Our target is a VapC family toxin from a type II toxin-antitoxin system of Longimicrobium sp.

Target sequence: MATPEIAVADTHALLWWLSDQRHQLGRQAQAFFDQVDSARAVVCVSTMSLVEIDEAVTRRRISFPEPFPGFVRRLEATPSRYQLVSLTPEIVLHAHELFQIPERGDRLIAATAAALGYPLITRDPEIARVIGADHLW

Starting minibinder: NVEEFEELMRRFFEEFLEWFEENGGGDDDDISEMRQFLRIFYRFFKRVLRLYERGGEEDEEEVMELALERFKEALDEFVEFMLRKRQ

A model of the two together, with the target as the first chain:
């Protein structure tokens, strides 16, 4: 299976890539992110992931080497590799069809991938079961 | 609309690639990387435009302008990235 040129990352995959925990990513996910790092692929990041990261930092469930607003600006400064995708009514309508994914954030991020028509990078076996062939790990 | 986006981007790619090659845009690998970037981002923003096609003609024009602006920002940063790679 060829490495896609565009994919949506769930929040955990994004954080593992941006930290010293890249080994946590599956082989196909690592291959994709390697292409992103060389500007040969684009990773889409849902604004829902930004909400989740902000909450995790605020609740001190993770430590971040920079203030959260600086992290957001850094992503915005690399649009050739990272593309932020806002939640839209169309994405919410896709999320409605993904009712089998019980967690709201997971559902909205998966819906972003579905609405755009790109694979979702996720390790979660329940999400993988729901989305099937659109899963990348 | 998406058809207008497609025509604008096709013309832009032809003109930009010609400019890039004429202005010392590097070797065949650099040109290949630029073509790949343009193709990837063309497909991406075409899909993004479809996400926002909900309103009337004015809404579609505003979404088109935003998509083109974001595409230009991505292209500018990509060129800077390529130049940094070459030193």
């Amino acid at each position: 299976m060829a490495t896609p040129e565009i994919a949506v990352a769930d929040t955990h995959a994004l954080l593992w890539w941006l930290s010293d925990q890249r080994h946590q990513l599956g082989r196909q996910a690592q291959a994709f992110f390697d292409q992103v790092d060389s500007a040969r692929a684009v990773v889409c990041v849902s604004t829902m992931s930004l909400v989740e990261i902000d909450e995790a930092v605020t609740r001190r469930r993770i430590s971040f080497p920079e203030p959260f607003p600086g992290f957001v600006r850094r992503l915005e400064a690399t649009p050739s590799r990272y593309q932020l995708v806002s939640l839209t009514p169309e994405i919410v309508l896709h999320a409605h069809e993904l009712f089998q994914i019980p967690e709201r954030g997971d559902r909205l991020i998966a819906a972003t991938a579905a609405a755009l028509g790109y694979p979702l990078i996720t390790r979660d076996p329940e999400i993988a079961r729901v989305i099937g062939a659109d899963h990348l790990w | 609309n998406v058809e207008e986006f497609e025509e604008l981007m096709r013309r832009f790619f032809e003109e930009f690639l010609e400019w890039f090659e004429e202005n010392g845009g590097g070797d065949d690998d650099d040109i290949s990387e630029m073509r790949q970037f343009l193709r990837i981002f063309y497909r991406f923003f075409k899909r993004v435009l479809r996400l926002y096609e909900r309103g009337g003609e004015e809404d579609e024009e505003e979404v088109m302008e935003l998509a083109l602006e974001r595409f230009k920002e991505a292209l500018d940063e990509f060129v800077e990235f390529m130049l940094r790679k070459r030193q």

Every structure here is predicted, and every verdict on binding is computed from those structures rather than measured.

## Mutant 1

What Q36M, F41Y and F45Y produce in the binder is weaker predicted binding than our first reference, the starting design. All three sit on helix 2. Methionine still lies against target R40 but lacks the glutamine's hydrogen bonds to E5 and the R40 backbone. Both tyrosines gain hydrogen bonds to target Q83, and Y41 also reaches the P79 backbone, while binder R70 lets go of Q83 and L84. New hydrogen bonds, it seems, need not repay the ones lost.

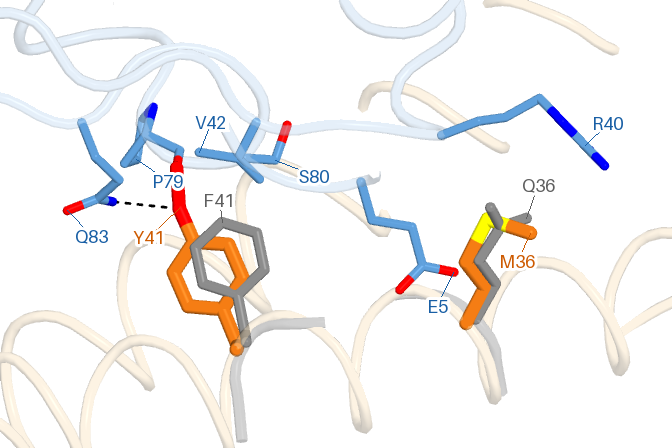
F41Y and Q36M near target E5, R40, P79 and Q83, with old side chains gray, new ones orange and target residues blue. Throughout, dashed lines are the polar contacts of just the one model drawn; a bond that most other predictions lack is treated as absent in the text.

## Mutant 2

Q36N, F45Y and R70I seem to hurt predicted binding badly. The mutant has no reliable placement on the target, so we must reason from the reference. Asparagine may be too short to reach target E5 and R40, and isoleucine on helix 3 cannot copy the arginine's hydrogen bonds to Q83 and L84.

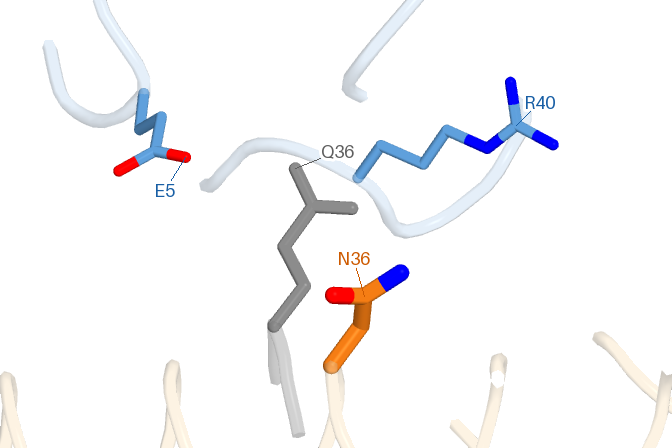
Q36N overlaid on the reference pose, beside target E5 and R40.

## Mutant 3

With F41W, A74V and F78Y, the binder is expected to bind far less readily. Each larger side chain keeps its partners, with W41 adding target P79 and V74 adding S80, though binder R70 loses its bond to the L84 backbone. These contacts hardly explain so large a drop; crowding around the target's P79–S80 loop is one possibility.

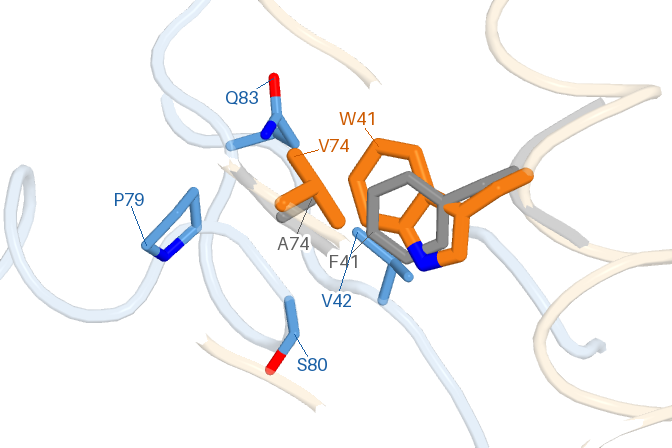
F41W and A74V with target V42, P79, S80 and Q83.

## Mutant 4

Introduce F44L, E77I and F81N, and you get a steep decline in predicted binding, with no dependable pose. In the reference, binder F44 rests on target I6, C44 and Q83. On helix 3, binder E77 hydrogen-bonds to target S80 and pairs with R81, while binder F81 covers S38, A39 and R81. We have removed a charge and two rings at once, and cannot apportion the blame.

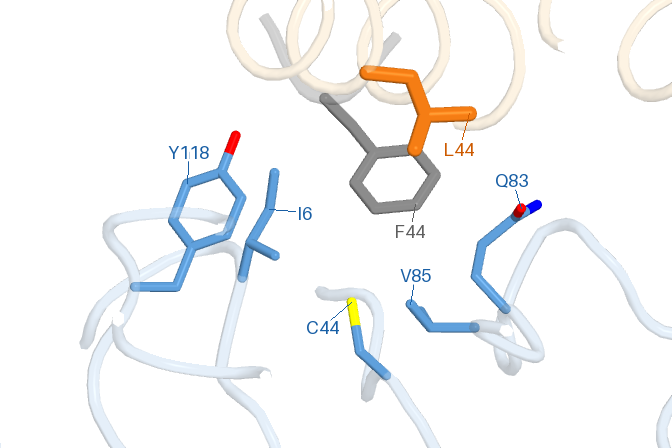
F44L among target I6, C44, Q83 and Y118.

## Mutant 5

Q36N, F45Y and F81S give a worse binder in the model. N36 only grazes target E5 and R40. Y45 bonds to target Q83, and binder R70 again loses its hydrogen bonds. S81 finds a hydrogen bond to target R81 but gives up the ring's broad packing, probably a poor exchange.

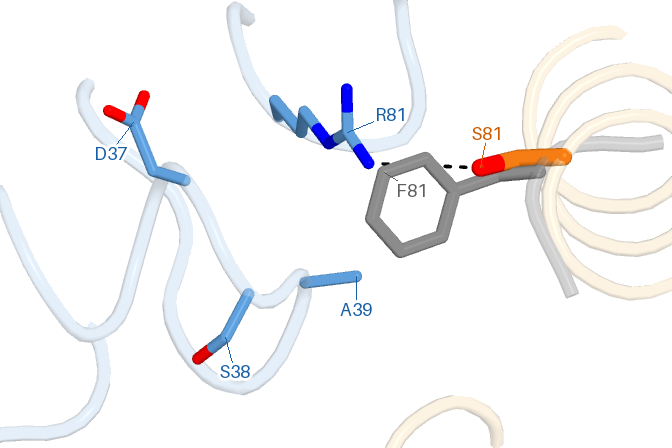
F81S beside target S38, A39 and R81.

## Mutant 6

What F44H, V48Y and R70V produce is much weaker predicted binding, and the pose is uncertain. Histidine offers a smaller, polar ring near target I6 and Q83, and valine forfeits R70's hydrogen bonds. Binder V48 only brushes target L116, so a tyrosine there may lack room. These effects cannot be separated here.

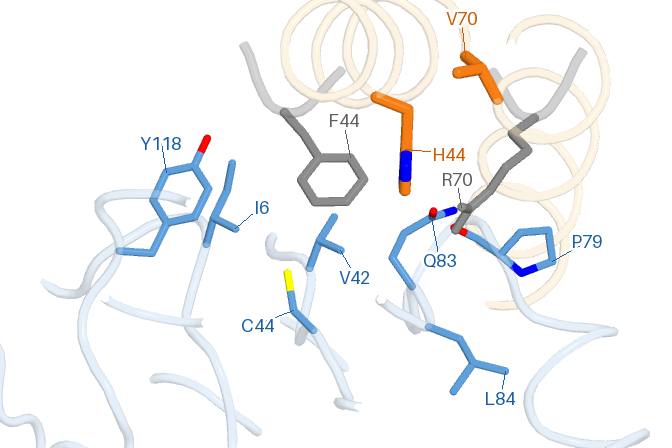
F44H and R70V overlaid on the reference pose, near target I6, C44, Q83 and L84.

## Mutant 7

I40L, F45D and L51V appear to damage predicted binding severely, leaving no trustworthy pose. In the reference, binder I40 fits against target E5, I6 and V42, and L51 against I91, A115 and L116. Both swaps reshape a hydrophobic contact, while D45 puts a charge beside the binder's aromatic cluster, where shedding water could be costly.

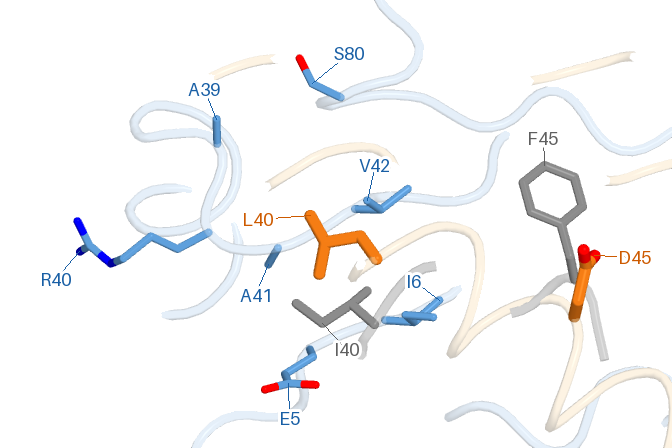
I40L and F45D with target E5, I6, V42 and S80.

## Mutant 8

Carrying L51V, A74E and F81A, the binder is predicted to bind far less readily and has no settled placement. Valine may fall short of target I91 and L116, and alanine cannot cover S38 and A39 as a ring does. Glutamate brings bulk and charge where binder A74 sits against target P79.

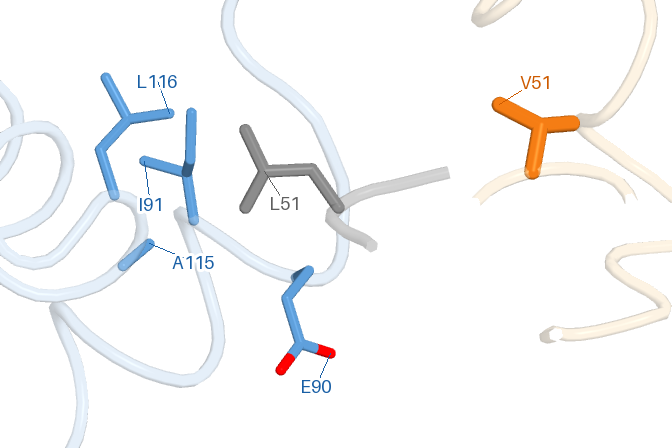
L51V overlaid on the reference pose, facing target I91, A115 and L116.

## Mutant 9

Make R47H, L51E and Y52G, and predicted binding falls sharply, with no credible pose. Binder R47 normally hydrogen-bonds to the backbone of target L116 and G117, a reach histidine probably lacks. E51 brings an acid to a hydrophobic patch beside target E90. Glycine removes the ring resting on target T88 and may loosen helix 2.

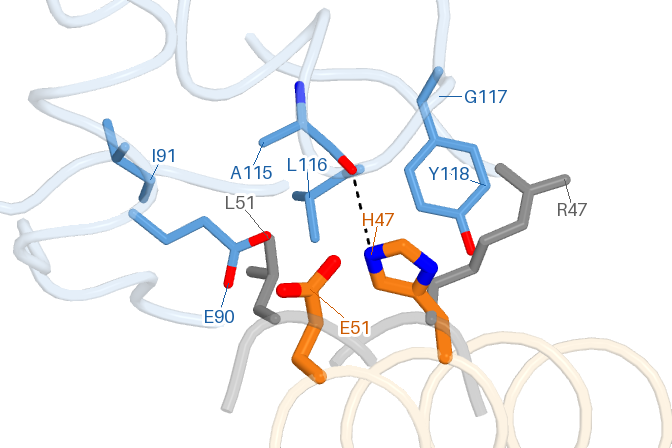
L51E and R47H near target E90, I91, L116 and G117.

## Mutant 10

F41E, F44H and F81K make a far worse binder by prediction, without a clear pose. Three phenylalanines become polar or charged together. Glutamate would face hydrophobic target V42, and lysine would approach the like charge of target R81. Either could hurt, so we learn little about the histidine itself.

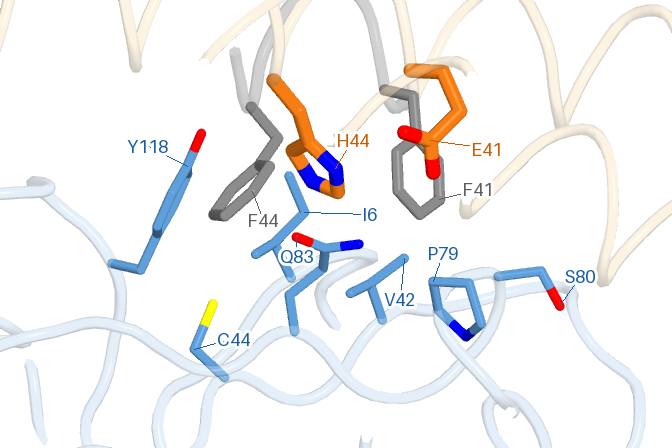
F44H and F41E overlaid on the reference pose, near target I6, V42, S80 and Q83.

## Mutant 11

The result of I40P, R43K and A74G is much weaker computed binding and an unresolved pose. Proline probably disrupts helix 2 just where it meets target I6 and V42, and glycine removes the methyl touching P79. Lysine at least keeps the charge with which binder R43 pairs with target E5.

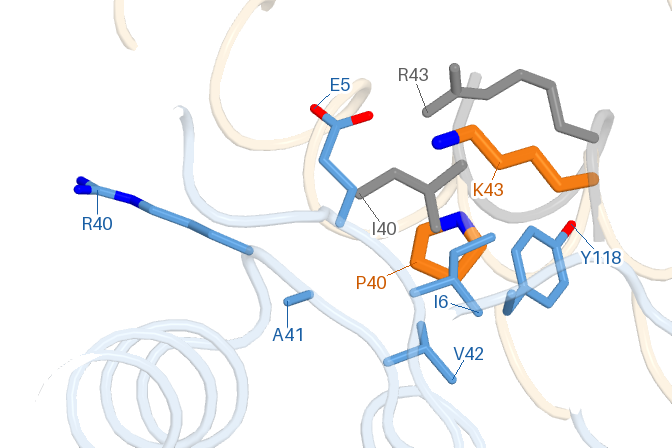
I40P and R43K overlaid on the reference pose, by target E5, I6 and V42.

## Mutant 12

L51R, E77M and F81W seem to cost a great deal of predicted binding, and no pose is convincing. Arginine places a charge against hydrophobic target I91 and L116. Methionine cannot keep the salt bridge to target R81, and tryptophan asks for more space beside S38.

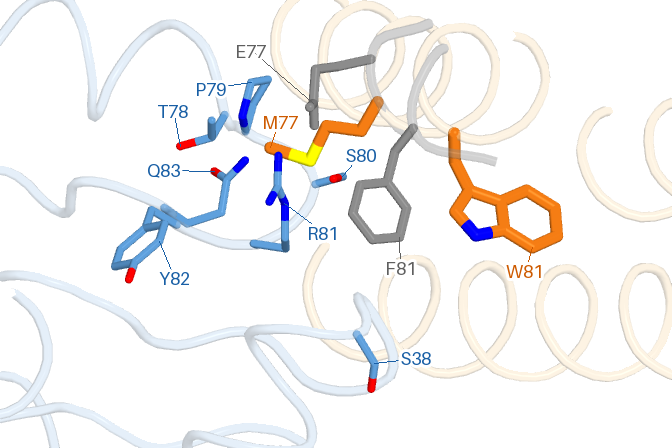
E77M and F81W overlaid on the reference pose, near target S38, S80 and R81.

## Mutant 13

Given E33D, A74L and F78P, the binder is expected to engage far less readily, and its placement is unreliable. Binder E33 has no lasting target contact. The likelier trouble is on helix 3, where leucine may crowd target P79, and proline both strains the backbone and removes the ring lying on A39 and S80.

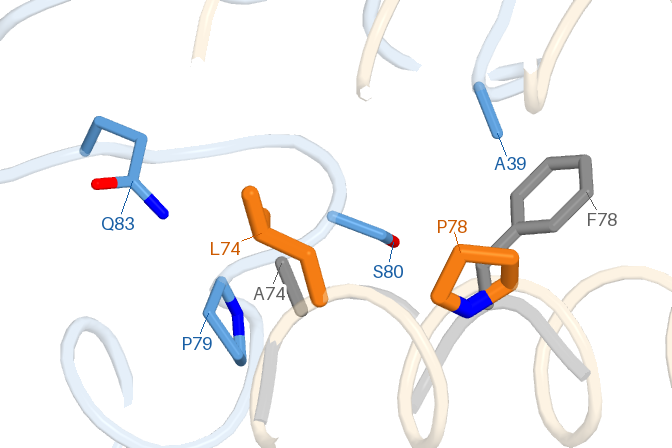
A74L and F78P overlaid on the reference pose, near target A39, P79 and S80.

## Mutant 14

Bring in Q36R, R43A and E77Q, and you get a large predicted decline with no firm pose. Alanine removes a salt bridge to target E5, and glutamine neutralizes the partner of target R81. R36 adds a positive charge next to target R40. Charge pairing plausibly suffers on both helices.

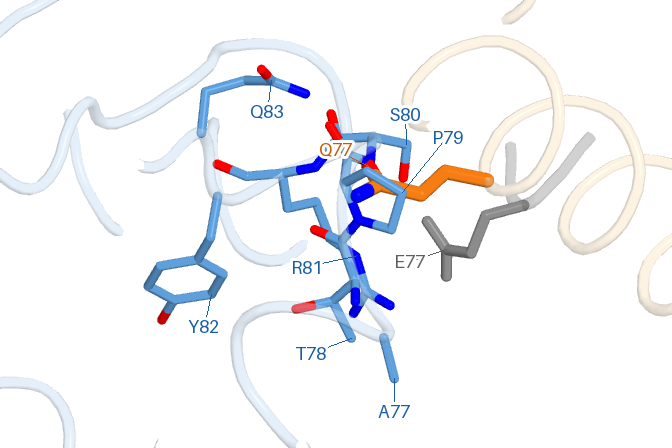
E77Q overlaid on the reference pose, beside target T78, P79, S80 and R81.

## Mutant 15

F41W, V48M and L51K yield a much worse binder in the model, again with an uncertain pose. Tryptophan adds bulk near target V42 and S80, and methionine adds length near L116. Lysine puts a charge on the patch around target I91; every mutant that replaces L51 has fared badly, though always with other mutations present.

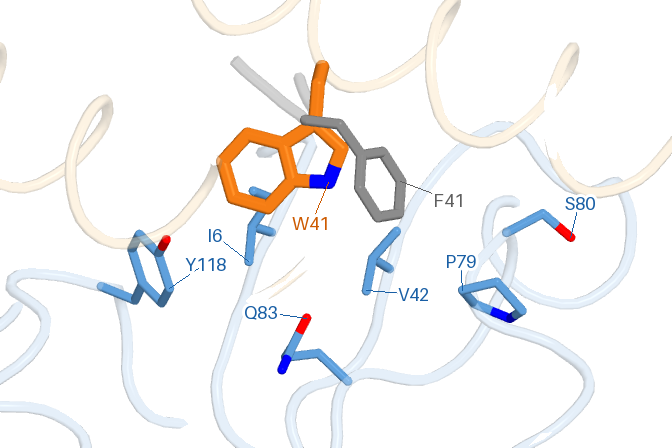
F41W among target V42, P79, S80 and Q83.

## Mutant 16

What R70S, E73V and F81Q produce is far weaker predicted binding, with no pose we can trust. Serine is probably too short for target Q83 and L84, and binder E73 scarcely meets P79 to begin with. Losing the ring over target S38 and A39 is a recurring suspect.

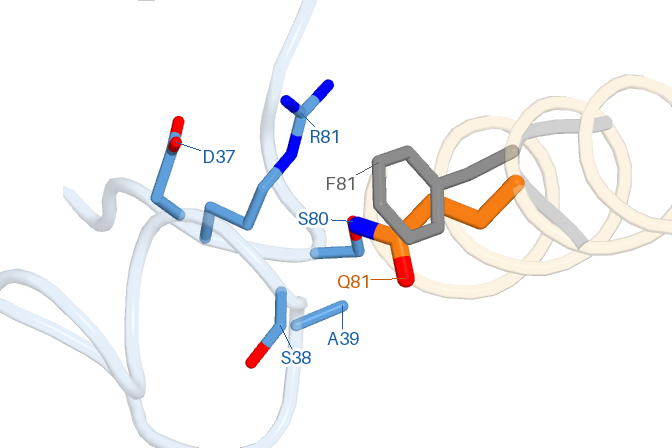
F81Q overlaid on the reference pose, near target S38, A39 and R81.

## Mutant 17

F37M, R54K and R70L appear very harmful to predicted binding, and the placement stays doubtful. Methionine replaces a ring touching target S80, and leucine gives up the hydrogen bonds to Q83 and L84. Lysine preserves the charge facing target E90. The old contacts do not single out a cause.

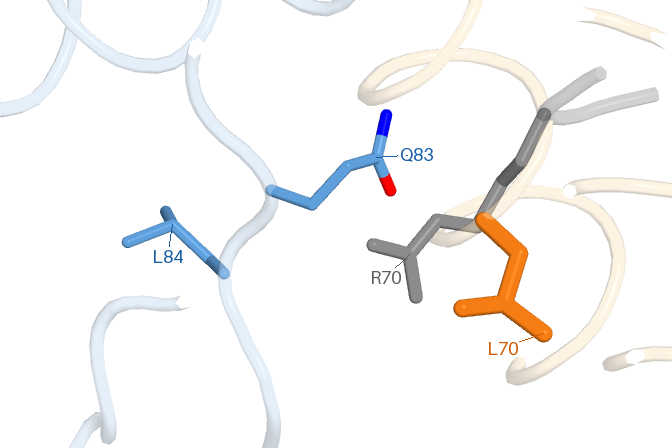
R70L overlaid on the reference pose, beside target Q83 and L84.

## Mutant 18

With V48I, R54K and E77D, the binder is predicted to bind more readily. I48 lightly touches target V85 as well as L116, although binder L51 slips off L116. K54 keeps the salt bridge to target E90 with less packing. D77 retains the hydrogen bonds to target S80 and the salt bridge to R81, and now also nestles against S80. The shorter acid may fit this loop more snugly, but the credit is shared. All three mutations carry forward as the new reference.

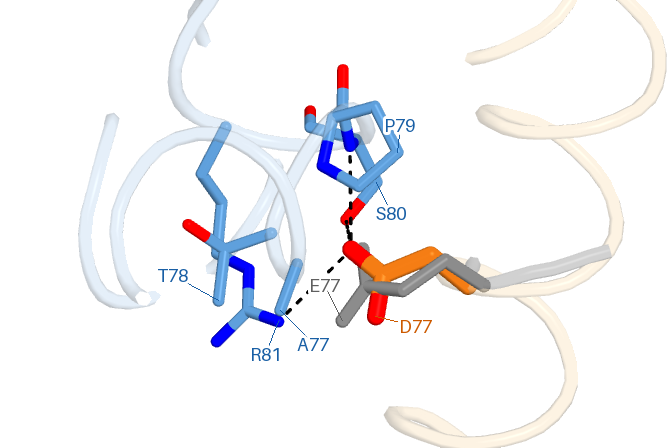
E77D with target T78, P79, S80 and R81.

## Mutant 19

Add Y42V, F44H and M82L, and you get an improvement in predicted binding over that reference. Binder positions 42 and 82 make no sustained target contact, before or after. H44 leaves target I6 and C44, instead packing against and hydrogen-bonding to Q83 and Y118. Binder F45 now settles on Q83, while R70 loses its hydrogen bonds.

Histidine plausibly suits these polar partners. Yet it also appeared in mutants 6 and 10, so its value may depend on the surrounding residues, and no mutant tests it alone. We keep all three mutations.

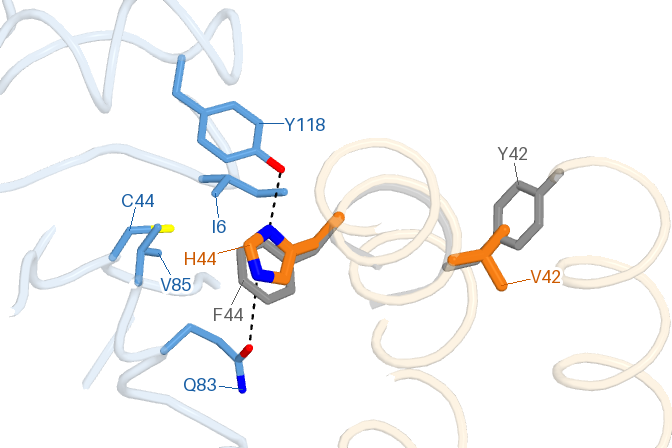
F44H and Y42V with target I6, C44, Q83 and Y118.

## What the target asks for

Mutant 19 is the best design overall, carrying Y42V, F44H, V48I, R54K, E77D and M82L. It is predicted to bind far better than the start, with a confidently modelled interface.

Final sequence: NVEEFEELMRRFFEEFLEWFEENGGGDDDDISEMRQFLRIFVRHFKRILRLYEKGGEEDEEEVMELALERFKEALDDFVEFLLRKRQ

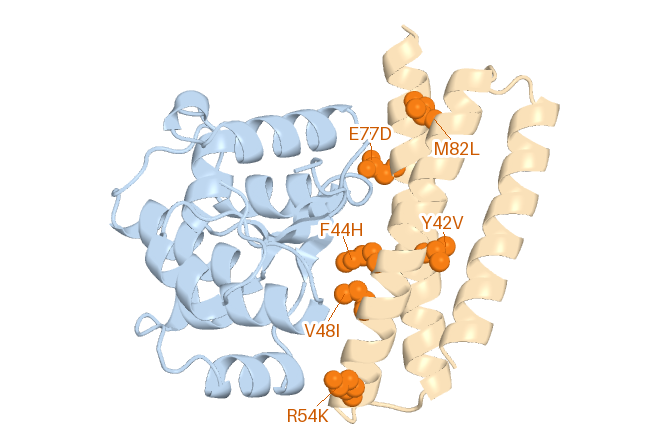
The final complex, with the target pale blue, the binder pale orange and side chains that differ from the start as orange spheres.

On binder helix 2, the predictions favor hydrophobic I40 and F41 over target V42, leucine at 51 against I91 and L116, and Y52 on T88. Around these, Q36 bonds to the target R40 backbone, R39 and R43 pair with E5, R47 reaches the L116 and G117 backbone, and a positive residue at 54 meets E90. Position 44 accepts a histidine that bonds to target Q83 and Y118.

On helix 3, they favor a small residue at 74 against target P79, an acid at 77 for S80 and R81, and phenylalanines at 78 and 81 over A39. Binder R70's hydrogen bonds appear dispensable in the final design, though no mutant replacing that arginine does well.

The predictions argue against charges at binder positions 41 and 51, extra bulk at 41 and 74, loss of the acid at 77 or the ring at 81, and proline or glycine within these helices. Since the mutations always come in threes, each of these preferences remains an inference.